Designing an antibody Fv against an ASCH domain-containing protein

The starting design is an antibody Fv, a pair of heavy-chain and light-chain variable domains, set against an ASCH domain-containing protein from Nitrososphaerota. Every structure and binding effect described here is predicted by computation, not measured. Residues are numbered sequentially along each chain, without an antibody numbering scheme.

Target sequence: MLKCLSLRQPYAELVVDGRKIIETRRWNTNFRGKFLIHASKAIDKQSATLLNIDCSKLTKGAVMGLAFLYDVKKYTSKEDFLADKDKHFSINFSAPKYGFLLKGAKKLNKPIPMLGQLGFFDVYHPTFIYC

Starting design: VH: EVQLVQSGPELKKPGASVKVSCKASGYTVADYGTNWVRQAPGQGLEWMGWIDIQLDELTYADDFKGRFVFSLDTSVSTAYLQISSLKAEDTAVYYCERLYGIPNWGQGTLVTVSS VL: DIQVTQSPSSLSASVGDRVTITCITSTDIKKQLNWYQQKPGKVPKLLISGASKLQPGVPSRFSGSGSGTDFTLTISSLQPEDVATYYCLQGVSSPLTFGQGTKVEIK

Folding the sequences together gives this model.
Amino acid sequence: MLKCLSLRQPYAELVVDGRKIIETRRWNTNFRGKFLIHASKAIDKQSATLLNIDCSKLTKGAVMGLAFLYDVKKYTSKEDFLADKDKHFSINFSAPKYGFLLKGAKKLNKPIPMLGQLGFFDVYHPTFIYC
Amino acid sequence: EVQLVQSGPELKKPGASVKVSCKASGYTVADYGTNWVRQAPGQGLEWMGWIDIQLDELTYADDFKGRFVFSLDTSVSTAYLQISSLKAEDTAVYYCERLYGIPNWGQGTLVTVSS
Amino acid sequence: DIQVTQSPSSLSASVGDRVTITCITSTDIKKQLNWYQQKPGKVPKLLISGASKLQPGVPSRFSGSGSGTDFTLTISSLQPEDVATYYCLQGVSSPLTFGQGTKVEIK
Repeated sequence: MLKCLSLRQPYAELVVDGRKIIETRRWNTNFRGKFLIHASKAIDKQSATLLNIDCSKLTKGAVMGLAFLYDVKKYTSKEDFLADKDKHFSINFSAPKYGFLLKGAKKLNKPIPMLGQLGFFDVYHPTFIYC
Repeated sequence: EVQLVQSGPELKKPGASVKVSCKASGYTVADYGTNWVRQAPGQGLEWMGWIDIQLDELTYADDFKGRFVFSLDTSVSTAYLQISSLKAEDTAVYYCERLYGIPNWGQGTLVTVSS
Repeated sequence: DIQVTQSPSSLSASVGDRVTITCITSTDIKKQLNWYQQKPGKVPKLLISGASKLQPGVPSRFSGSGSGTDFTLTISSLQPEDVATYYCLQGVSSPLTFGQGTKVEIK
């Protein structure tokens, strides 16, 4: 089974395009490897405005790509966090904060409709995906 | 219209190989996952594994690791199952199934292995 | 591997009877269970996905229920065209596992 992580737009698009190479979370993980990028139905409107991104045409509620998690970085100060702003595209720091270091991003030609879950979740076999 | 048409029946001797084809029409085979299921004569359904090249996914159930190989040829919109070193217990109907959305099954391919 | 125990292995009932088929799993699979129908000489057909979601074109006499480890397929009024073998499939972890099947016949 594949691991999957749900992100709000526009962050899911930025990851699969290879622009966002650090995904930030308030929790740590021992997982390393390939995982699916799921675009949630929710949009981060503040971030979309600040990044000047029109989310109306972006994929929502679907797996839209994959990436590889190779390491996790712990941010211990706002200064350390903002030094990586061009990699994670976030402005809000509150401890604890972890950066999931990503490589190998790939966007699917055909998104796979799916409901998201919190954290890394297992994608059950596709025969149970949607109907 | 989505359709999966599998290759015809095969009669093989132990130790031979077979390649079952599953030709897809009405969709792009590279954009979907393909599931493989077998059914021995008079027996139930058995999941073999699946392939999805856009997800870099190739998974075999433990009993099918080794001699069983899934592949795609996108130029002819076809999924393949190759079985090497055939054994009598490989005698079964082999099904392909398109994943994602409304399931669609191939008609099945009977592979008979007898000495 | 997740074990899936399907019962009964076969049954015979009259047209109009209520038929129930059960699947019990060795671990909690939430609602990740599908039901398939295979008529003699035909390919399997998905009837119910996610334990209870009736697929398009499937008659409303079919229903599914359950979550966790105990699941039921019900045919409220058996019809002659329902003669088939029925399978459940768990989709929580690899390998995916089918139940052994329930052969349904008309008396």

The heavy-chain loop CDR-H2 lies against the target's strand residues L2 and K34 and its loop around K106 and L108. There, heavy-chain D56 and E57 form salt bridges with target K106 and K34, respectively, while CDR-H1 reaches target K110. The target's C-terminal tail, from Y124 onward, meets heavy-chain W47, W50 and CDR-H3, along with the light-chain loops CDR-L1 and CDR-L3. Each mutant is built on, and compared with, the best design so far, called the incumbent.

1. The mutant is heavy-chain G101->Q + light-chain L33->I + light-chain N34->L. G101 grazes target Y130 and C131, L33 grazes target F128, and N34 packs against that same ring. What verdict describes the predicted effect on binding? None. Q101 rests on target Y130 and L34 on T127, but I33 has no lasting contact and heavy-chain Y100 leaves target I112. The gains and losses may cancel, and the incumbent stays.

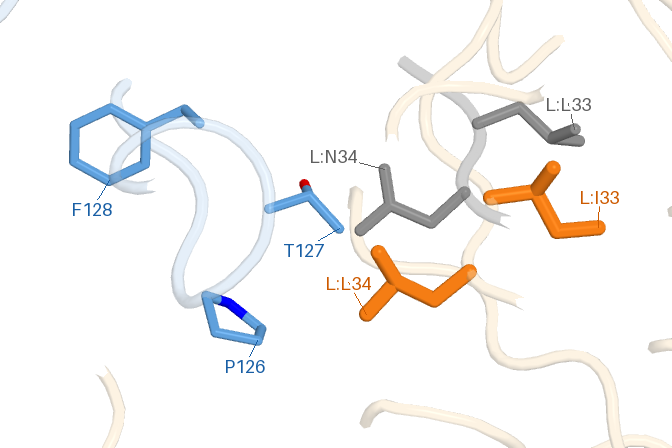
Light-chain N34->L and L33->I beside target P126, T127 and F128, with old side chains gray, new ones orange and target residues blue, as in all the close-ups. Here and below, any dashes link polar atoms that lie close in one sampled model; the text follows the consensus of the predictions, so the two can differ.

2. Take heavy-chain Y32->W + light-chain Q90->M + light-chain G91->A. Y32 packs against and hydrogen-bonds to target K110, Q90 skims target F128, and G91 bonds backbone to backbone with target H125. Is the Fv expected to bind better or worse? Far worse. A91 touches target F128, but M90 has no stable contact. The hydrogen bonds from positions 32 and 91 disappear, as does the heavy-chain D56 salt bridge. These polar losses may be the cause, though no single mutation can be blamed.

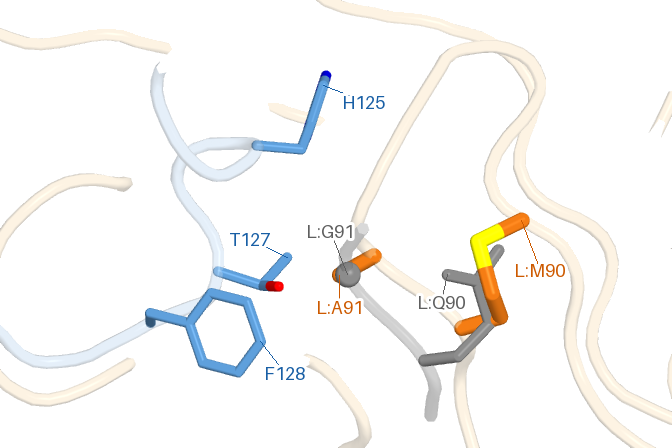
Light-chain G91->A and Q90->M with target H125, T127 and F128.

3. Light-chain Q32 lies against target Y124. Does Q32->V impair predicted binding? No, it improves it, and this mutant becomes the incumbent. V32 touches both target Y124 and F128. Nearby, light-chain K30 gains a hydrogen bond to Y124 and light-chain L96 meets F128. A compact, nonpolar side chain probably suits these aromatic rings better than a flexible, polar one.

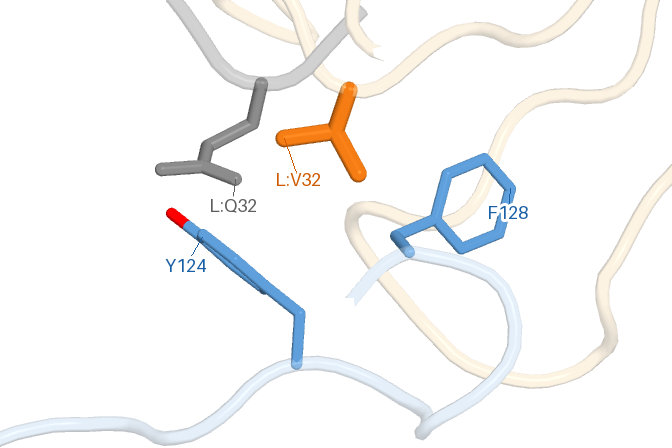
Light-chain Q32->V with target Y124 and F128.

4. Consider heavy-chain D31->Q + light-chain V32->T + light-chain N34->Q. D31 touches target K110, V32 meets target Y124 and F128, and N34 touches F128 while hydrogen-bonding to the target's T127 backbone. Does predicted binding go up, go down or stay flat? Down, sharply. Q31 and Q34 keep their packing, but Q34 lacks the hydrogen bond and T32 loses steady contact. The pose shifts, and heavy-chain N35, W50 and I53 lose contacts too. Threonine's hydroxyl or glutamine's extra length may upset the fit around the tail.

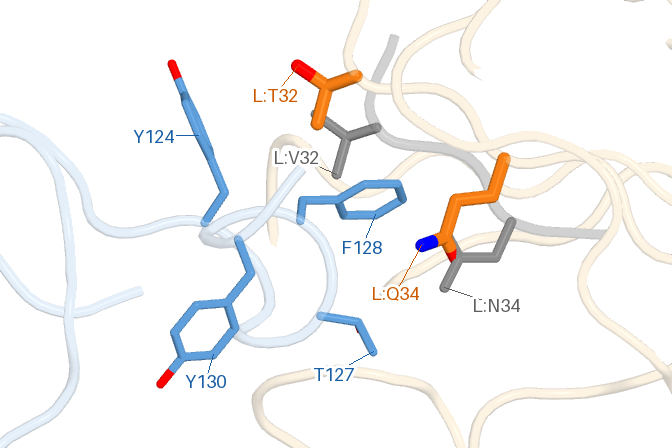
Light-chain N34->Q and V32->T with target Y124, T127, F128 and Y130.

5. Now try heavy-chain N35->S + heavy-chain Q54->W + light-chain K53->V. N35 hydrogen-bonds to target T127, and K53 just reaches target C131. Q54 rests on target L108 and hydrogen-bonds to K106 and the backbone of N109 and K110. Would the modelled grip weaken or strengthen? It weakens greatly. No reliable pose emerges, so there are no new contacts to read. Tryptophan may be a poor substitute for glutamine's slim, hydrogen-bonding side chain, but the other mutations could also be responsible.

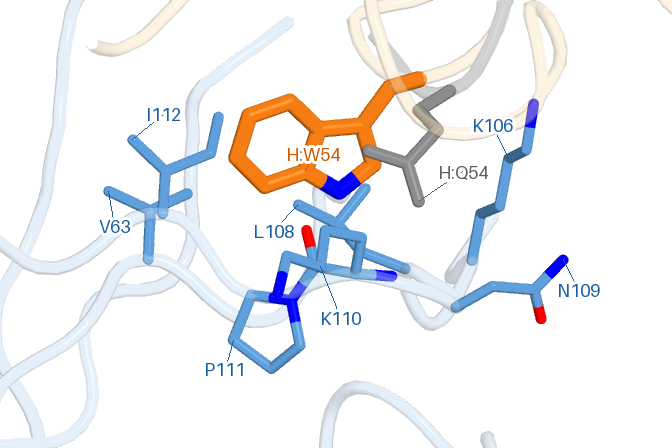
Heavy-chain Q54->W, laid onto the earlier design's pose, with target K106, L108, N109, K110 and their neighbours.

6. Heavy-chain D56 bonds through its backbone to target K34, touches L66 and forms a salt bridge with K106. What is the computed consequence of D56->F? Decline, and a large one. F56 keeps the backbone bond and packs against target L66 and K106, and light-chain L46 gains contact with target Y130. However, the salt bridge is gone, and heavy-chain I53 and Q54 lose their backbone bonds to K106. A bulky, uncharged ring probably both removes the attraction to this lysine and disturbs the neighbouring bonds.

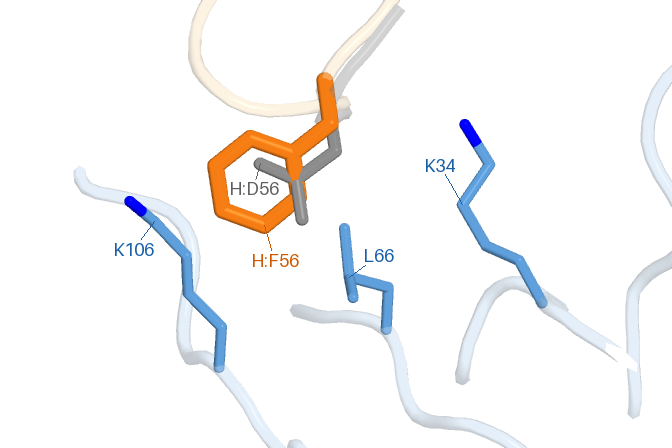
Heavy-chain D56->F with target K34, L66 and K106.

7. Here the mutant is heavy-chain W50->L + light-chain G91->S + light-chain L96->A. W50 hydrogen-bonds to target H125 and covers both it and P126. G91 brushes target Y124, H125 and F128, while L96 packs against the latter two. Is predicted binding better or worse? Worse. S91 makes a backbone bond to H125, but L50 keeps only its packing on H125 and A96 falls out of contact. Heavy-chain N35 and L99 and light-chain L89 also lose contacts with the tail. The smaller side chains at 50 and 96 likely leave it less enclosed.

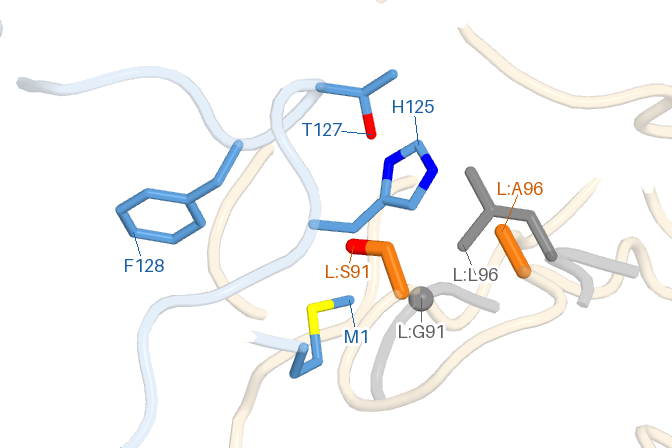
Light-chain G91->S and L96->A with target M1, H125, T127 and F128.

8. Consider heavy-chain L99->T + heavy-chain P103->L + light-chain V92->F. L99 lies along target H125, P126 and T127, P103 has no regular partner, and V92 touches target Y124. Do these mutations impair modelled binding? No, it improves, and all three pass into the new incumbent. T99 retains only P126, but L103 reaches T127, F92 spans target M1 and Y124, and heavy-chain Y100 picks up target I129. The new nonpolar packing may outweigh the hydrogen bonds that light-chain K30 and N34 lose, though the credit cannot be divided.

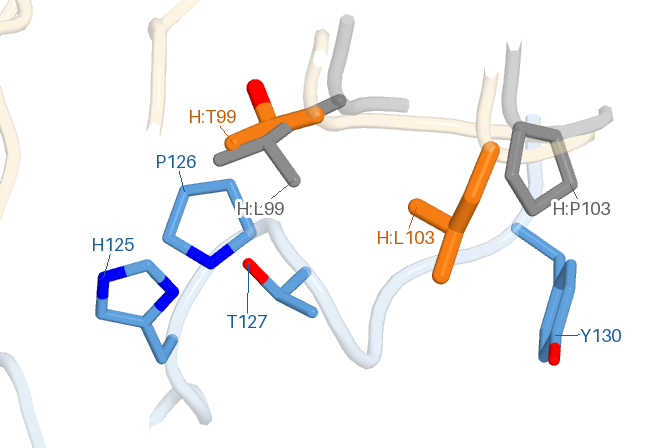
Heavy-chain L99->T and P103->L with target H125, P126, T127 and Y130.

9. Light-chain V32 contacts target Y124 and F128. After V32->Q, which restores the starting residue, is computed binding up, down or flat? Down. Q32 touches only Y124, and light-chain L96 also loses F128. This mirrors mutant 3 in a different background, supporting the inference that valine helps seat F128.

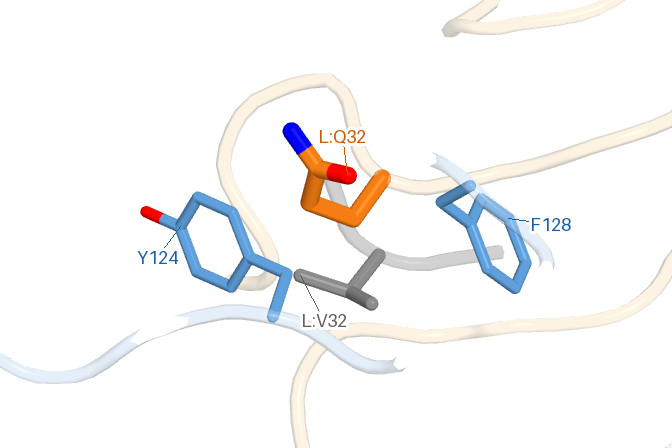
Light-chain V32->Q with target Y124 and F128.

10. Take heavy-chain D31->I + heavy-chain G101->K + light-chain F92->Y. D31 rests on target K110, G101 bonds backbone to backbone with target I129, and F92 touches target M1 and Y124. Is the grip predicted to weaken or strengthen? It strengthens, making this the incumbent. I31 and Y92 keep the same partners, while K101 trades the backbone bond for packing on target C131. Heavy-chain A30 gains a backbone bond to target N109 as heavy-chain Q54 loses its bond to K106. These exchanges do not clearly explain the gain.

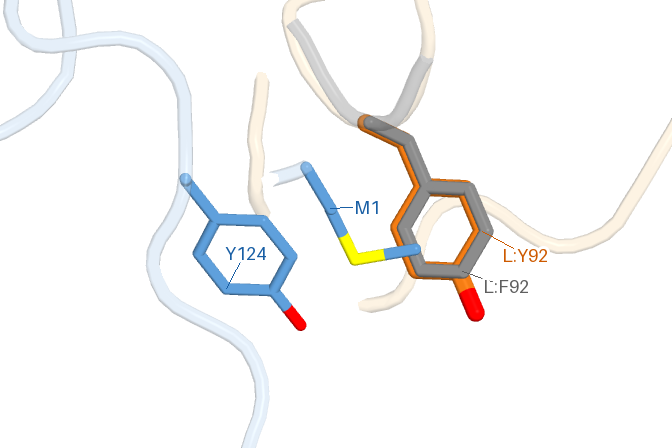
Light-chain F92->Y with target M1 and Y124.

11. Try K30->V + Q90->L + L96->M, all light-chain mutations. K30 only skims target Y124 and Q90 only skims F128, whereas L96 sits against H125 and F128. Which word sums up the predicted effect? Decline, a steep one. The contacts are essentially unchanged and offer no explanation. Glutamine at 90 often supports the shape of CDR-L3, so the damage could lie within the antibody. That would also fit mutant 2, but neither mutant isolates the position.

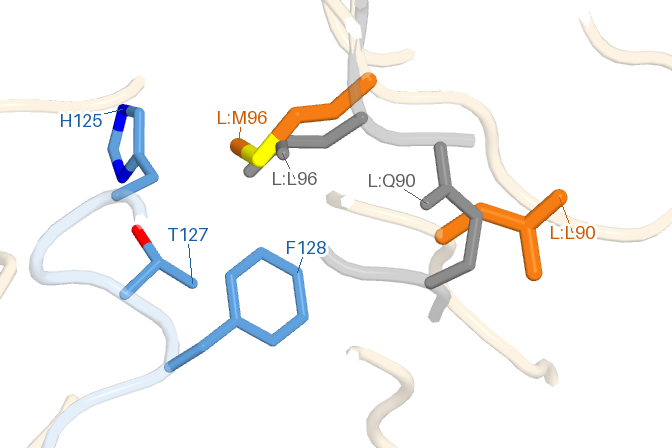
Light-chain L96->M and Q90->L with target H125, T127 and F128.

12. Now consider heavy-chain T99->S + light-chain V32->T + light-chain Y92->R. T99 touches target P126, V32 touches Y124 and F128, and Y92 touches M1 and Y124. Should we expect better or worse binding? Worse. S99 swaps its packing for a backbone bond to target T127, T32 loses F128 and R92 loses Y124. Heavy-chain A30 also gives up its bond to target N109. More polar side chains seem to offer the tail's rings a poorer surface.

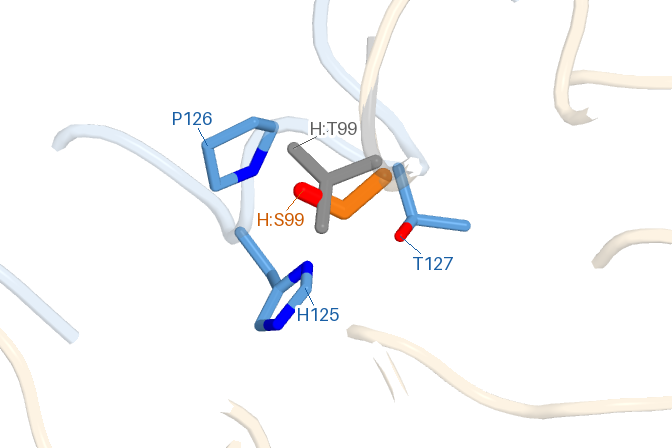
Heavy-chain T99->S with target H125, P126 and T127.

13. The mutant is heavy-chain A30->S + W50->S + D56->S. In the incumbent, A30 and D56 bond through their backbones to target N109 and K34, respectively, and W50 hydrogen-bonds to target H125 while covering it and P126. Is predicted binding impaired? Yes. The serines preserve those hydrogen bonds, and S56 adds one to target K106, but the packing at position 50 vanishes. Losing tryptophan's broad face is a plausible cause, as in mutant 7, and losing aspartate's charge may contribute.

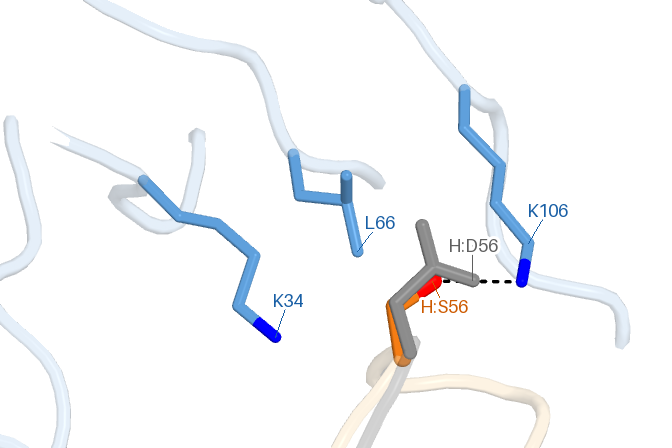
Heavy-chain D56->S with target K34, L66 and K106.

14. Take heavy-chain A30->L + light-chain N34->P + light-chain Y92->R. A30 has its backbone bond to target N109, N34 touches target F128 and hydrogen-bonds to Y130, and Y92 lies on target M1 and Y124. Does modelled binding rise, fall or hold level? It falls a long way. The Fv finds no dependable placement, so any reason is tentative. Proline cannot reproduce asparagine's hydrogen bonding and may distort the light-chain strand, though it is only one of the suspects.

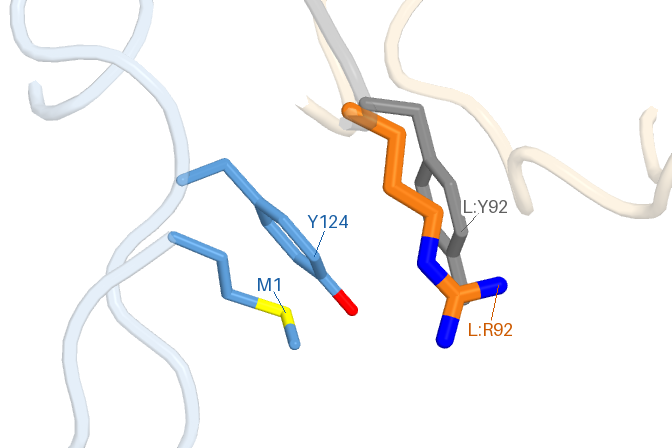
Light-chain Y92->R with target M1 and Y124.

15. Consider heavy-chain Q54->F + D56->A + Y100->I. Q54 rests on target L108 and hydrogen-bonds to the backbone of N109 and K110, D56 has its backbone bond to target K34, and Y100 meets target I112. Would the predicted grip loosen or tighten? It loosens greatly, and the complex cannot be modelled with confidence. As in mutant 5, an aromatic ring replaces the amide at 54, which may unseat CDR-H2. The changes at 56 and 100 could matter as well.

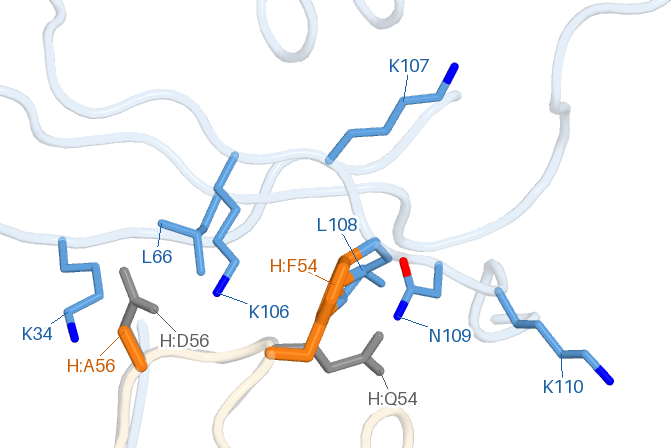
Heavy-chain Q54->F and D56->A with target K34, L66 and K106 through K110.

The best design overall is mutant 10, which is predicted to bind far better than the start and has a confidently modelled interface. Relative to the start, it carries heavy-chain D31->I + L99->T + G101->K + P103->L and light-chain Q32->V + V92->Y.

Final design: VH: EVQLVQSGPELKKPGASVKVSCKASGYTVAIYGTNWVRQAPGQGLEWMGWIDIQLDELTYADDFKGRFVFSLDTSVSTAYLQISSLKAEDTAVYYCERTYKILNWGQGTLVTVSS VL: DIQVTQSPSSLSASVGDRVTITCITSTDIKKVLNWYQQKPGKVPKLLISGASKLQPGVPSRFSGSGSGTDFTLTISSLQPEDVATYYCLQGYSSPLTFGQGTKVEIK

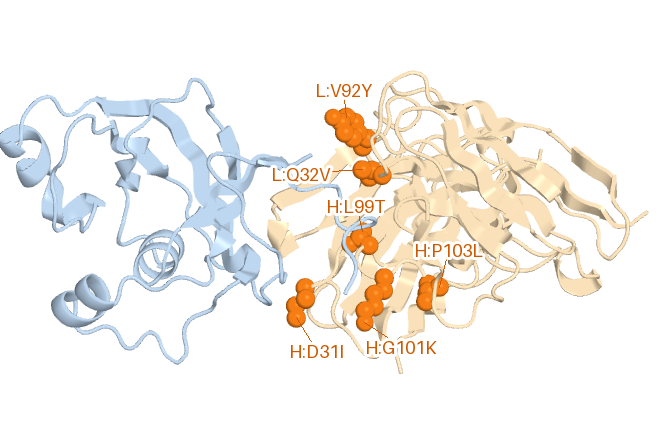
The whole final complex, with the target pale blue, the binder pale orange and the side chains that differ from the start shown as orange spheres.

The predictions favor a binder that encloses the target's tail in nonpolar and aromatic side chains. The clearest case is light-chain 32, where valine, against target Y124 and F128, outperforms glutamine in both directions. Evidence from combined mutations also favors an aromatic ring at light-chain 92 against target M1 and Y124, tryptophan at heavy-chain 50 over H125 and P126, and leucine at light-chain 96 against H125 and F128. Asparagines at heavy-chain 35 and light-chain 34 supply hydrogen bonds to target T127 and Y130.

Around target K34 and K106 through K110, the predictions favor keeping CDR-H2's backbone bonds and polar side chains: heavy-chain Q54 for the target's loop backbone, D56 near the lysines, and E57 for its salt bridge to K34. Heavy-chain Y32 adds a hydrogen bond to target K110. The predictions argue directly against phenylalanine at heavy-chain 56. Less directly, they argue against aromatic rings at heavy-chain 54, smaller residues at heavy-chain 50, threonine at light-chain 32, arginine at light-chain 92, and replacing light-chain Q90 or N34.